Client: This site on triosephosphate isomerase from Micrococcaceae mixes greasy strands and helices with charged side chains. How does a minibinder cover the hydrocarbon while satisfying the polar groups?

The target sequence is: MDARPALMAGRVVPFVIPSFPMLPDAARILEGSPLILGAQNCGWAEGPWTGEVSPSLLAELGARLVEIGHAERRRHFAEDDAVVALKVRAAVDAGLTPLLCVGEEAVADPAVSASFVFRQILAAVRDDWTTAARLVIAYEPVWAIGAAEPAGVAYVSDVVAHLRESLAEHGLAGLPIIYGGSAKPGLLPELRGVSGLFLGRFAHDPANFGAVLDEALSLPN

The starting binder is: LPGETPKERTDRLLFGDPNDGIRRVFLGLRDDPDVPVPSDPPGSTPRQRFRRRLREILREVER

Predicted starting complex, target first:
């Protein structure tokens, strides 16, 4: 209860993205709370897409964010740039915020990696910068997913810095960019220019989520 | 804000005034009930694990 004023002021923005069957339970549990609900995917359009869940239905259920373009979906479910762009448009039209997943496929210099990621963003919004302003960007180098060694803090910070320079040319220097790699206490303060974390395995333990939250609340404005 | 809907709050937190001087920090979790957590009750179902963990995360958020 005592952290509520800081969270209500928007300094720290917590969210959770469960699988589709969990959304009704989550919406009920989270009603009136500062913890924002999101969905892990959406259909690329309203209409008769059997097996897909429309963005407007997700919004009705209480989702405010939707994850789009995760590397697993790009690789295993044929979600290319065209599909990702359709999903981004559909999500925005339904009043959802797209959480756009981006990341370079191969190790490269940070400027080259940032250029690749910037092109992913351009493709996702079909060069529409009004749509781009509605995004939260989740960055994770694809080559580091499941690797023995994580991407280095300096590398991630440098990619984000170059990416922000490109975004700044379009008035979007302040766009939220969160890091999707493994997180423990100590990581967030070292990631320069990163707006937060998209947490994984470690934070499934609620106490560990709380530890990262406490760290975020302690950061200077 | 008083009277604010959850959608209005989300929009304000995400896209309010980016020049208001507030450094915003986003913390999200993509939940997977199959990730093991030591405090999970033995024999719990994925839905039971999700609900318990979410309530505890919410308690941390509201603490």
């Amino acid at each position: 209860m005592d952290a509520r004023p800081a969270l209500m002021a928007g300094r720290v923005v917590p969210f959770v993205i469960p699988s589709f069957p969990m959304l009704p339970d989550a919406a009920r549990i989270l009603e009136g709370s500062p913890l924002i609900l999101g969905a892990q995917n959406c259909g690329w359009a309203e209409g008769p897409w059997t097996g897909e869940v429309s963005p407007s239905l997700l919004a009705e259920l209480g989702a405010r964010l939707v994850e789009i373009g995760h590397a697993e979906r790009r690789r295993h479910f044929a979600e290319d740039d065209a599909v990702v762009a359709l999903k981004v448009r559909a999500a925005v039209d339904a009043g959802l915020t797209p959480l756009l997943c981006v990341g370079e496929e191969a190790v490269a210099d940070p400027a080259v990696s940032a250029s690749f990621v910037f092109r992913q963003i351009l493709a996702a919004v079909r060069d529409d910068w009004t749509t781009a302003a509605r995004l939260v960007i989740a960055y994770e180098p694809v080559w580091a997913i499941g690797a023995a060694e994580p991407a280095g803090v300096a590398y991630v910070s440098d990619v984000v810095a170059h990416l922000r320079e490109s975004l700044a040319e379009h008035g979007l220097a302040g766009l939220p960019i969160i890091y999707g790699g493994s997180a423990k206490p100590g990581l967030l303060p070292e990631l320069r220019g990163v707006s937060g974390l998209f947490l994984g395995r470690f934070a499934h333990d609620p106490a560990n989520f709380g530890a990262v939250l406490d760290e975020a609340l302690s950061l200077p404005n | 804000l008083p009277g604010e809907t959850p959608k209005e709050r989300t929009d304000r937190l995400l896209f309010g005034d980016p020049n208001d001087g507030i450094r915003r920090v986003f913390l999200g979790l993509r939940d997977d009930p199959d990730v093991p957590v030591p405090s999970d009750p033995p024999g719990s179902t994925p839905r039971q694990r999700f609900r318990r963990r979410l309530r505890e995360i919410l308690r941390e958020v509201e603490r």

Consultant: We can compare each design with the incumbent, the best so far. All structures and binding changes here are computational predictions, unconfirmed by measurement. Mutated residues are the binder's, and the partners they touch are the target's.

Client: What about Phe26→Val with Arg63→Gln? Phe26, on the binder's strand, lies against Val13, Pro176, Ile178 and Ser195. Terminal Arg63 has a backbone bond to Ala3 and a salt bridge to Asp214.

Consultant: Predicted affinity is about the same. Val26 touches Phe15 and Ile178 and keeps the backbone bonds to Ser195 and Leu197, which may matter more than the ring. Gln63 loses both of the arginine's bonds.

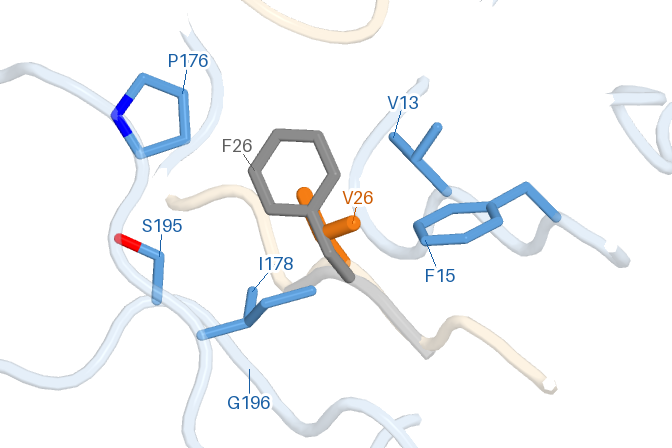
Phe26→Val near target Val13, Phe15 and Ile178, with the old side chain gray, the new one orange and target residues blue. Each close-up shows one of several predicted models, with close polar atoms joined by dashes; some don't hold up in repeat predictions, and the text doesn't count them.

Client: And Arg9→Val with Val37→Ser? Arg9, in the first helix, grazes Pro34, while loop residue Val37 rests on His204 and Asp205.

Consultant: The pair is predicted to be harmless, with no gain. Val9 meets Met8 and Ser37 retains His204, so these look like modest exchanges of contact.

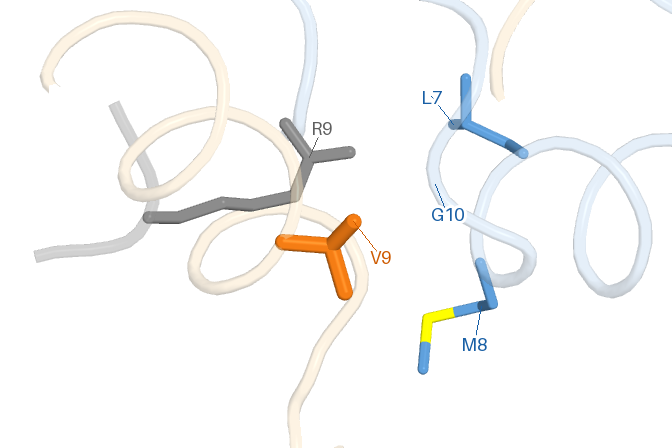
Arg9→Val near target Leu7, Met8 and Gly10, with the old binder laid onto the new pose.

Client: Take Leu54→Met with Arg63→Met. Leu54, in the second helix, sits among Val16, Ala26, Ile29 and Leu30, and Arg63 holds Ala3 and Asp214.

Consultant: This design is a poorer predicted binder. Met54 loses Ala26 and Leu30, and Met63 hardly reaches the target. Since losing Arg63 is tolerated in the glutamine design, I suspect methionine fits the patch less snugly than branched leucine, though neither mutation is isolated.

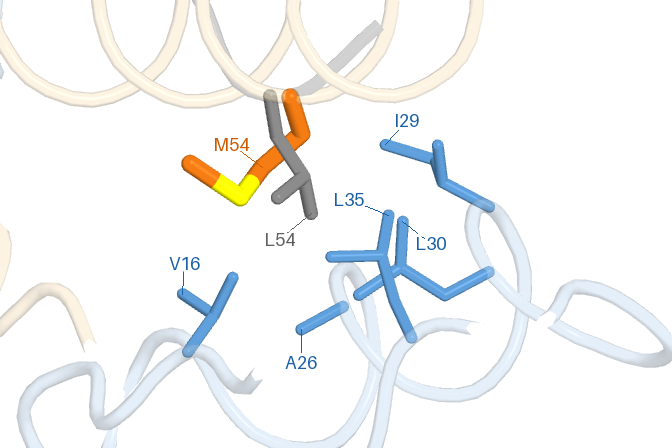
Leu54→Met among target Val16, Ala26, Ile29 and Leu30.

Client: How about Asp31→Tyr with Val61→Leu? Asp31, just past the strand, bonds through its backbone to Ile17 and Gln40. Val61, ending the second helix, touches Pro14.

Consultant: Predicted affinity increases, and this becomes the incumbent. Tyr31 keeps those bonds and lays its ring against Pro18, Met22 and His204. Leu61 adds Leu7, Pro34, Leu35 and Leu213, plus a backbone bond to Arg4. Both plausibly bury more nonpolar surface, but their shares cannot be separated.

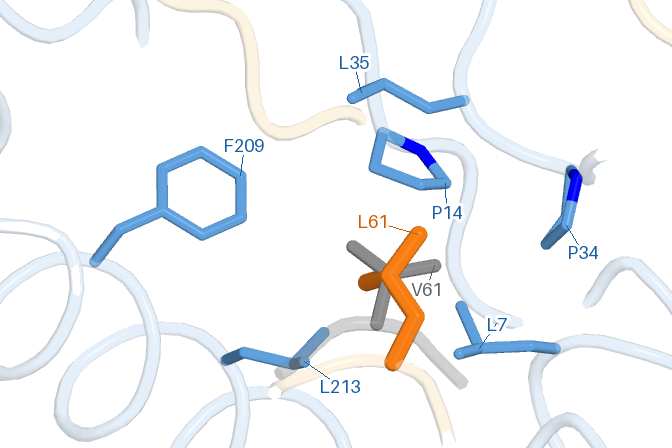
Val61→Leu among target Leu7, Pro14, Pro34, Leu35 and Leu213.

Client: What of Arg9→Tyr with Gly28→Val? Arg9 only skims the target around Leu7 and Pro34. Gly28, in the strand, has backbone bonds to Leu197 and Leu199.

Consultant: Predicted affinity is essentially unchanged, so neither is kept. Tyr9 finds Ile36, and Val28 reaches Phe15, Ile17, Leu65, Ile178 and Phe198. That extra packing alone does not explain the flat result.

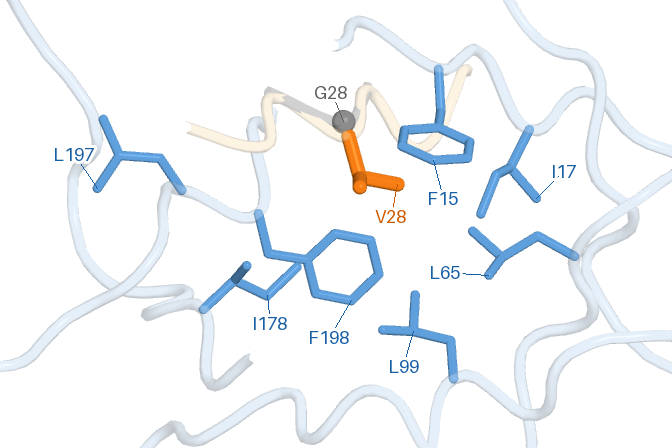
Gly28→Val, in the design with Tyr9, near target Phe15, Ile17, Leu65, Ile178 and Phe198.

Client: And Gly28→Val alone, replacing a residue that offers only those backbone bonds?

Consultant: That is expected to enhance affinity, and Val28 joins Tyr31 and Leu61 in the incumbent. It keeps the bonds and again nestles among Phe15, Ile17, Leu65, Ile178 and Phe198. Valine suits strands and probably fills a hydrophobic space that glycine leaves empty. The comparison suggests that Tyr9 cancels this benefit, for reasons that remain unclear.

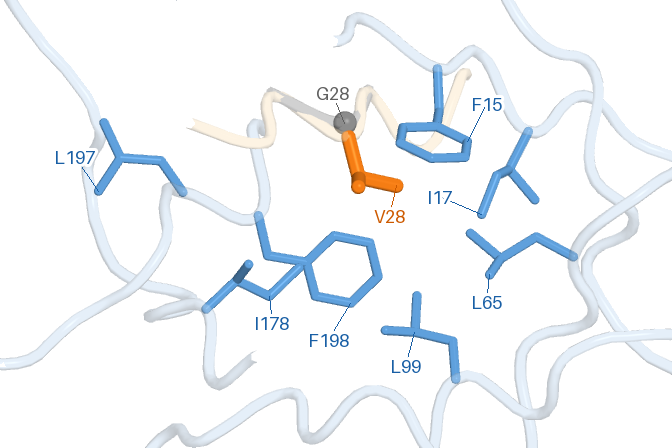
Gly28→Val alone, near target Phe15, Ile17, Leu65, Ile178 and Phe198.

Client: What does Leu58→Arg do? Leu58, in the second helix, contacts Met1, Ile29, Leu30 and Leu35.

Consultant: Predicted affinity holds level, and leucine stays. Arg58 hydrogen-bonds to the backbone of Ile29 and Glu31 and touches Ser33. These polar contacts may repay the lost hydrophobic ones.

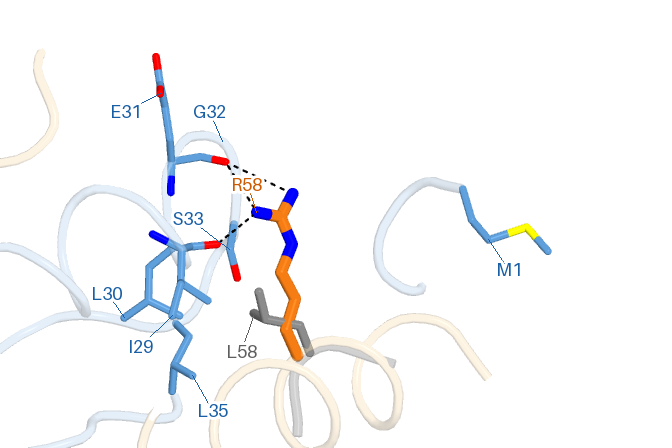
Leu58→Arg near target Ile29, Leu30, Glu31 and Ser33.

Client: And Phe15→Arg? The binder's Phe15, in the first helix, leans on Thr97, Arg134, Leu135 and Pro176.

Consultant: It is predicted to be harmful. Arg15 finds no lasting contact. The likely cost is the ring's packing, perhaps compounded by placing a positive charge near the target's Arg134.

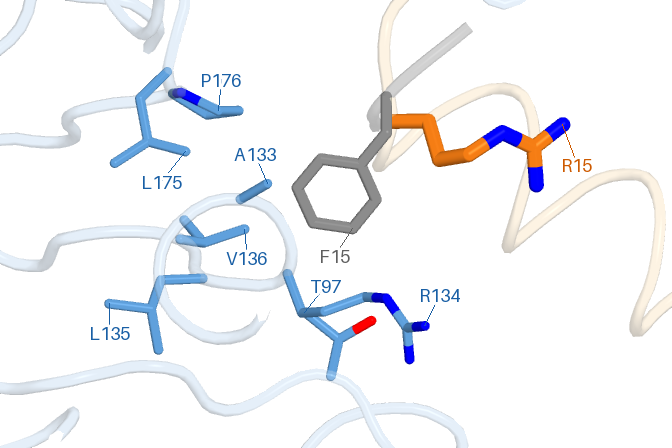
Phe15→Arg near target Thr97, Arg134, Leu135 and Pro176.

Client: What about Glu56→Asp, where the second helix touches Pro206?

Consultant: Predicted affinity shows no real change, so the incumbent stands. Asp56 keeps both the charge and the Pro206 contact, suggesting that the extra length is dispensable.

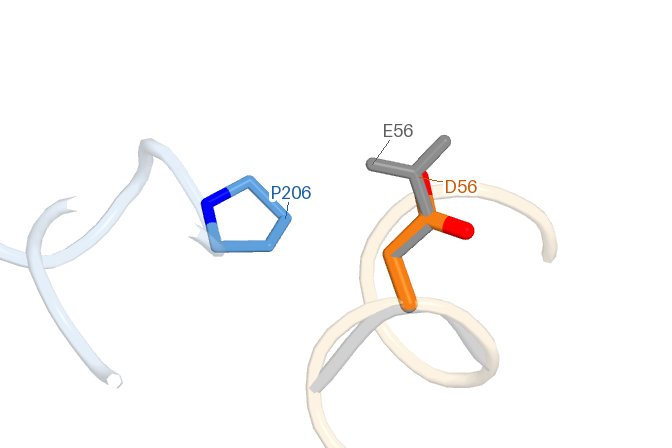
Glu56→Asp beside target Pro206.

Client: Glu62→Arg reverses a charge in the binder's tail, where Glu62 touches Met1. How does it fare?

Consultant: It is predicted to be neutral and is not kept. Arg62 touches Met1 and Asp2 without forming a salt bridge, so charge seems to matter little here.

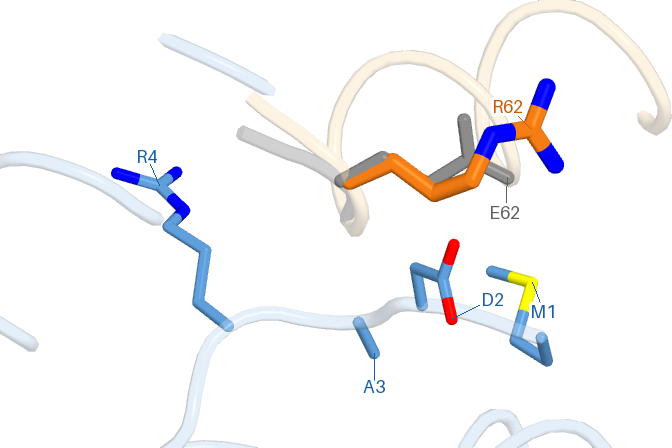
Glu62→Arg near target Met1, Asp2, Ala3 and Arg4.

Client: And Pro33→Val? Pro33 sits in the loop after the strand, against Met22.

Consultant: Predicted affinity is lower. Val33 still touches Met22, so its own contacts do not explain the drop. However, the binder's Tyr31 loses Met22 and its Leu29 loses Phe209. Proline's rigidity may help hold this stretch in place.

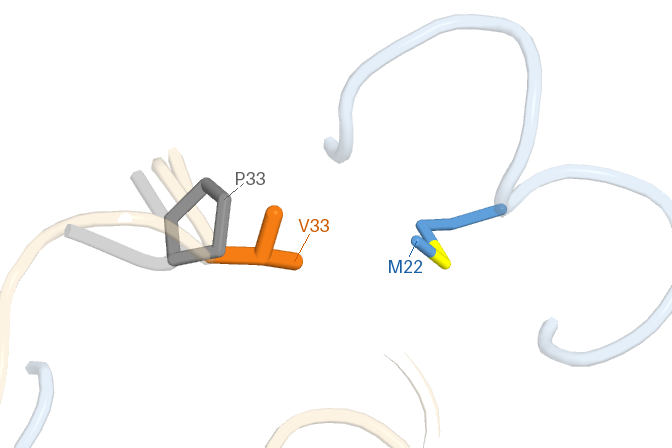
Pro33→Val beside target Met22.

Client: Consider Leu61→Gly with Arg63→Phe. Leu61 contacts Met1, Leu7, Pro14, Pro34 and Leu213 and bonds to the backbone of Arg4, which Arg63 now merely brushes.

Consultant: Together they are expected to reduce affinity. Gly61 makes only glancing contacts, and Phe63 has no stable partner. Emptying the leucine's pocket is the likelier cause, since Arg63 has little to lose, but the two mutations are confounded.

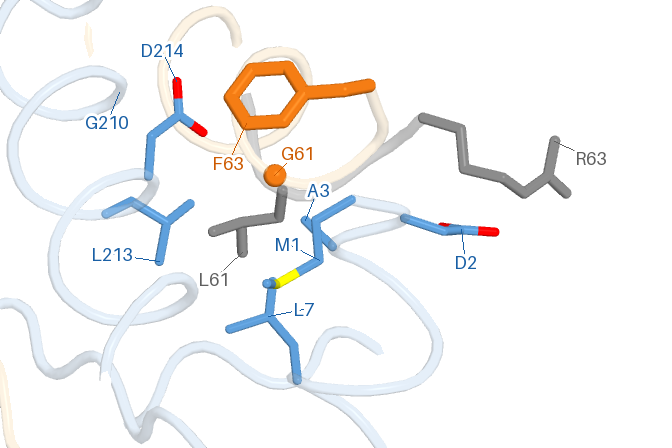
Leu61→Gly and Arg63→Phe near target Met1, Ala3, Leu7 and Leu213.

Client: What about Glu60→Gln? Glu60, in the second helix, touches Gly210 and has a backbone hydrogen bond with Arg4.

Consultant: Predicted affinity stays much the same, and glutamate remains. Gln60 preserves both contacts and adds Pro206, so the negative charge appears unnecessary.

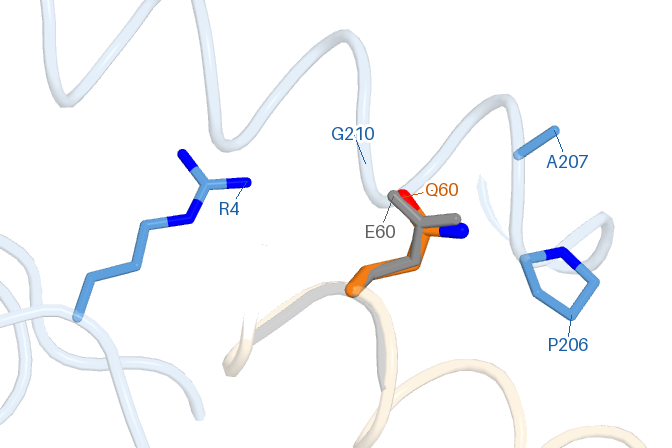
Glu60→Gln near target Arg4, Pro206 and Gly210.

Client: And Lys7→Ser together with Glu60→Gln? Lys7, in the first helix, touches Arg64 and Gly95 and lies near the like-charged Arg134. Glu60 has its Arg4 and Gly210 contacts.

Consultant: The design is neither a better nor a poorer predicted binder, and is not adopted. Ser7 retains only Arg64, while Gln60 touches Pro206 and Gly210 but loses Arg4. Any relief from repulsion may be offset by lost contacts.

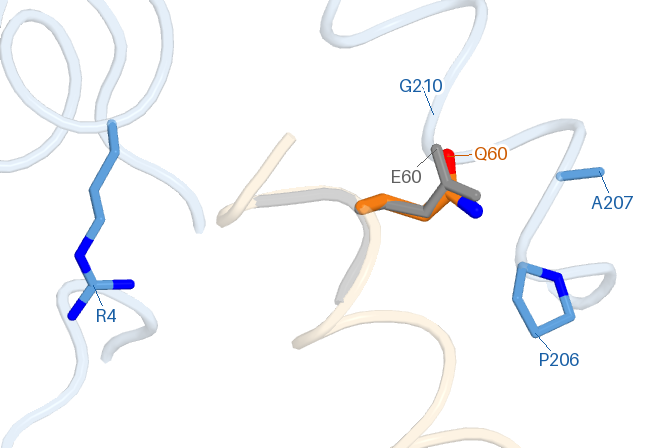
Glu60→Gln, in the design with Ser7, near target Arg4, Pro206 and Gly210.

Client: What happens with Arg9→Met and Leu61→Pro? Arg9 hydrogen-bonds to the backbone of Leu7, and Leu61 occupies its pocket by Leu7, Pro14 and Leu213 while bonding to Arg4.

Consultant: Predicted affinity decreases sharply. Met9 rests on Pro34, but Pro61 loses all consistent contact. Proline lacks a backbone NH and can distort a helix, so it may dislodge this end of the binder. Met9 could also contribute.

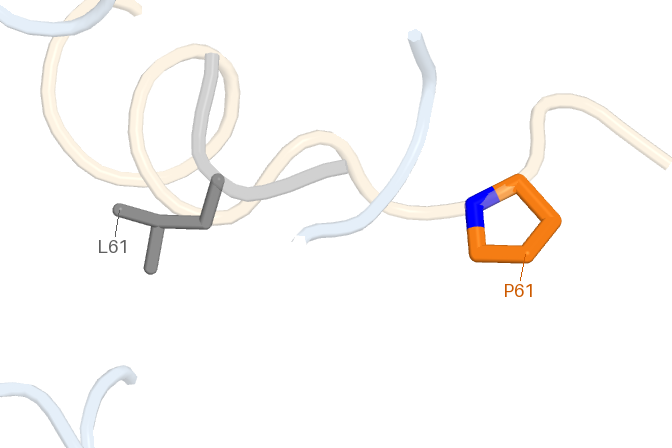
Leu61→Pro, with the old binder laid onto the new pose and no target residue close enough to be drawn.

Client: Which design is best overall?

Consultant: The incumbent carrying Gly28→Val, Asp31→Tyr and Val61→Leu. It is a better predicted binder than the start, and its interface is modelled with confidence.

Its sequence is: LPGETPKERTDRLLFGDPNDGIRRVFLVLRYDPDVPVPSDPPGSTPRQRFRRRLREILRELER

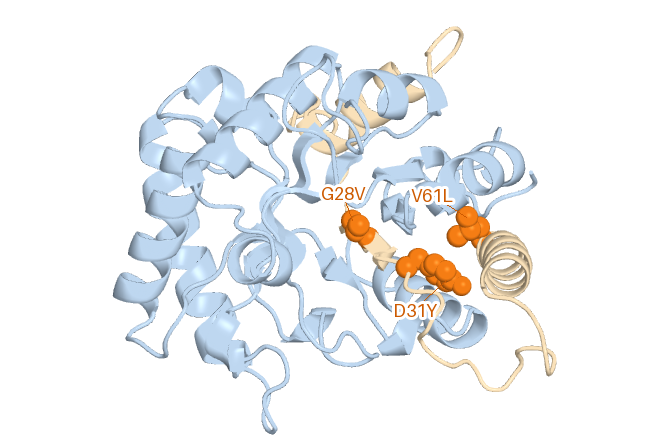
The whole final complex, with the target pale blue, the binder pale orange and side chains that differ from the start as orange spheres.

Client: So what does this target want from a binder?

Consultant: The predictions favor a central strand, binder residues 25 to 30, whose backbone pairs with the target's strands around Val13 to Ile17 and Leu197 to Leu199. They favor nonpolar side chains filling the spaces along it, most clearly valine at 28. Tyrosine at 31, against Pro18 and Met22, and leucine at 61, against Leu7, Pro14 and Leu213, are favored as a pair.

Around that core, they favor keeping the binder's aromatic Phe15, rigid Pro33 and probably branched Leu54. Positions 56, 58, 60 and 62 tolerate the polar replacements tried, without predicted gain. The mutations to avoid are arginine at 15 and valine at 33 and, on the less certain evidence of paired changes, glycine or proline at 61, methionine at 54 and tyrosine at 9.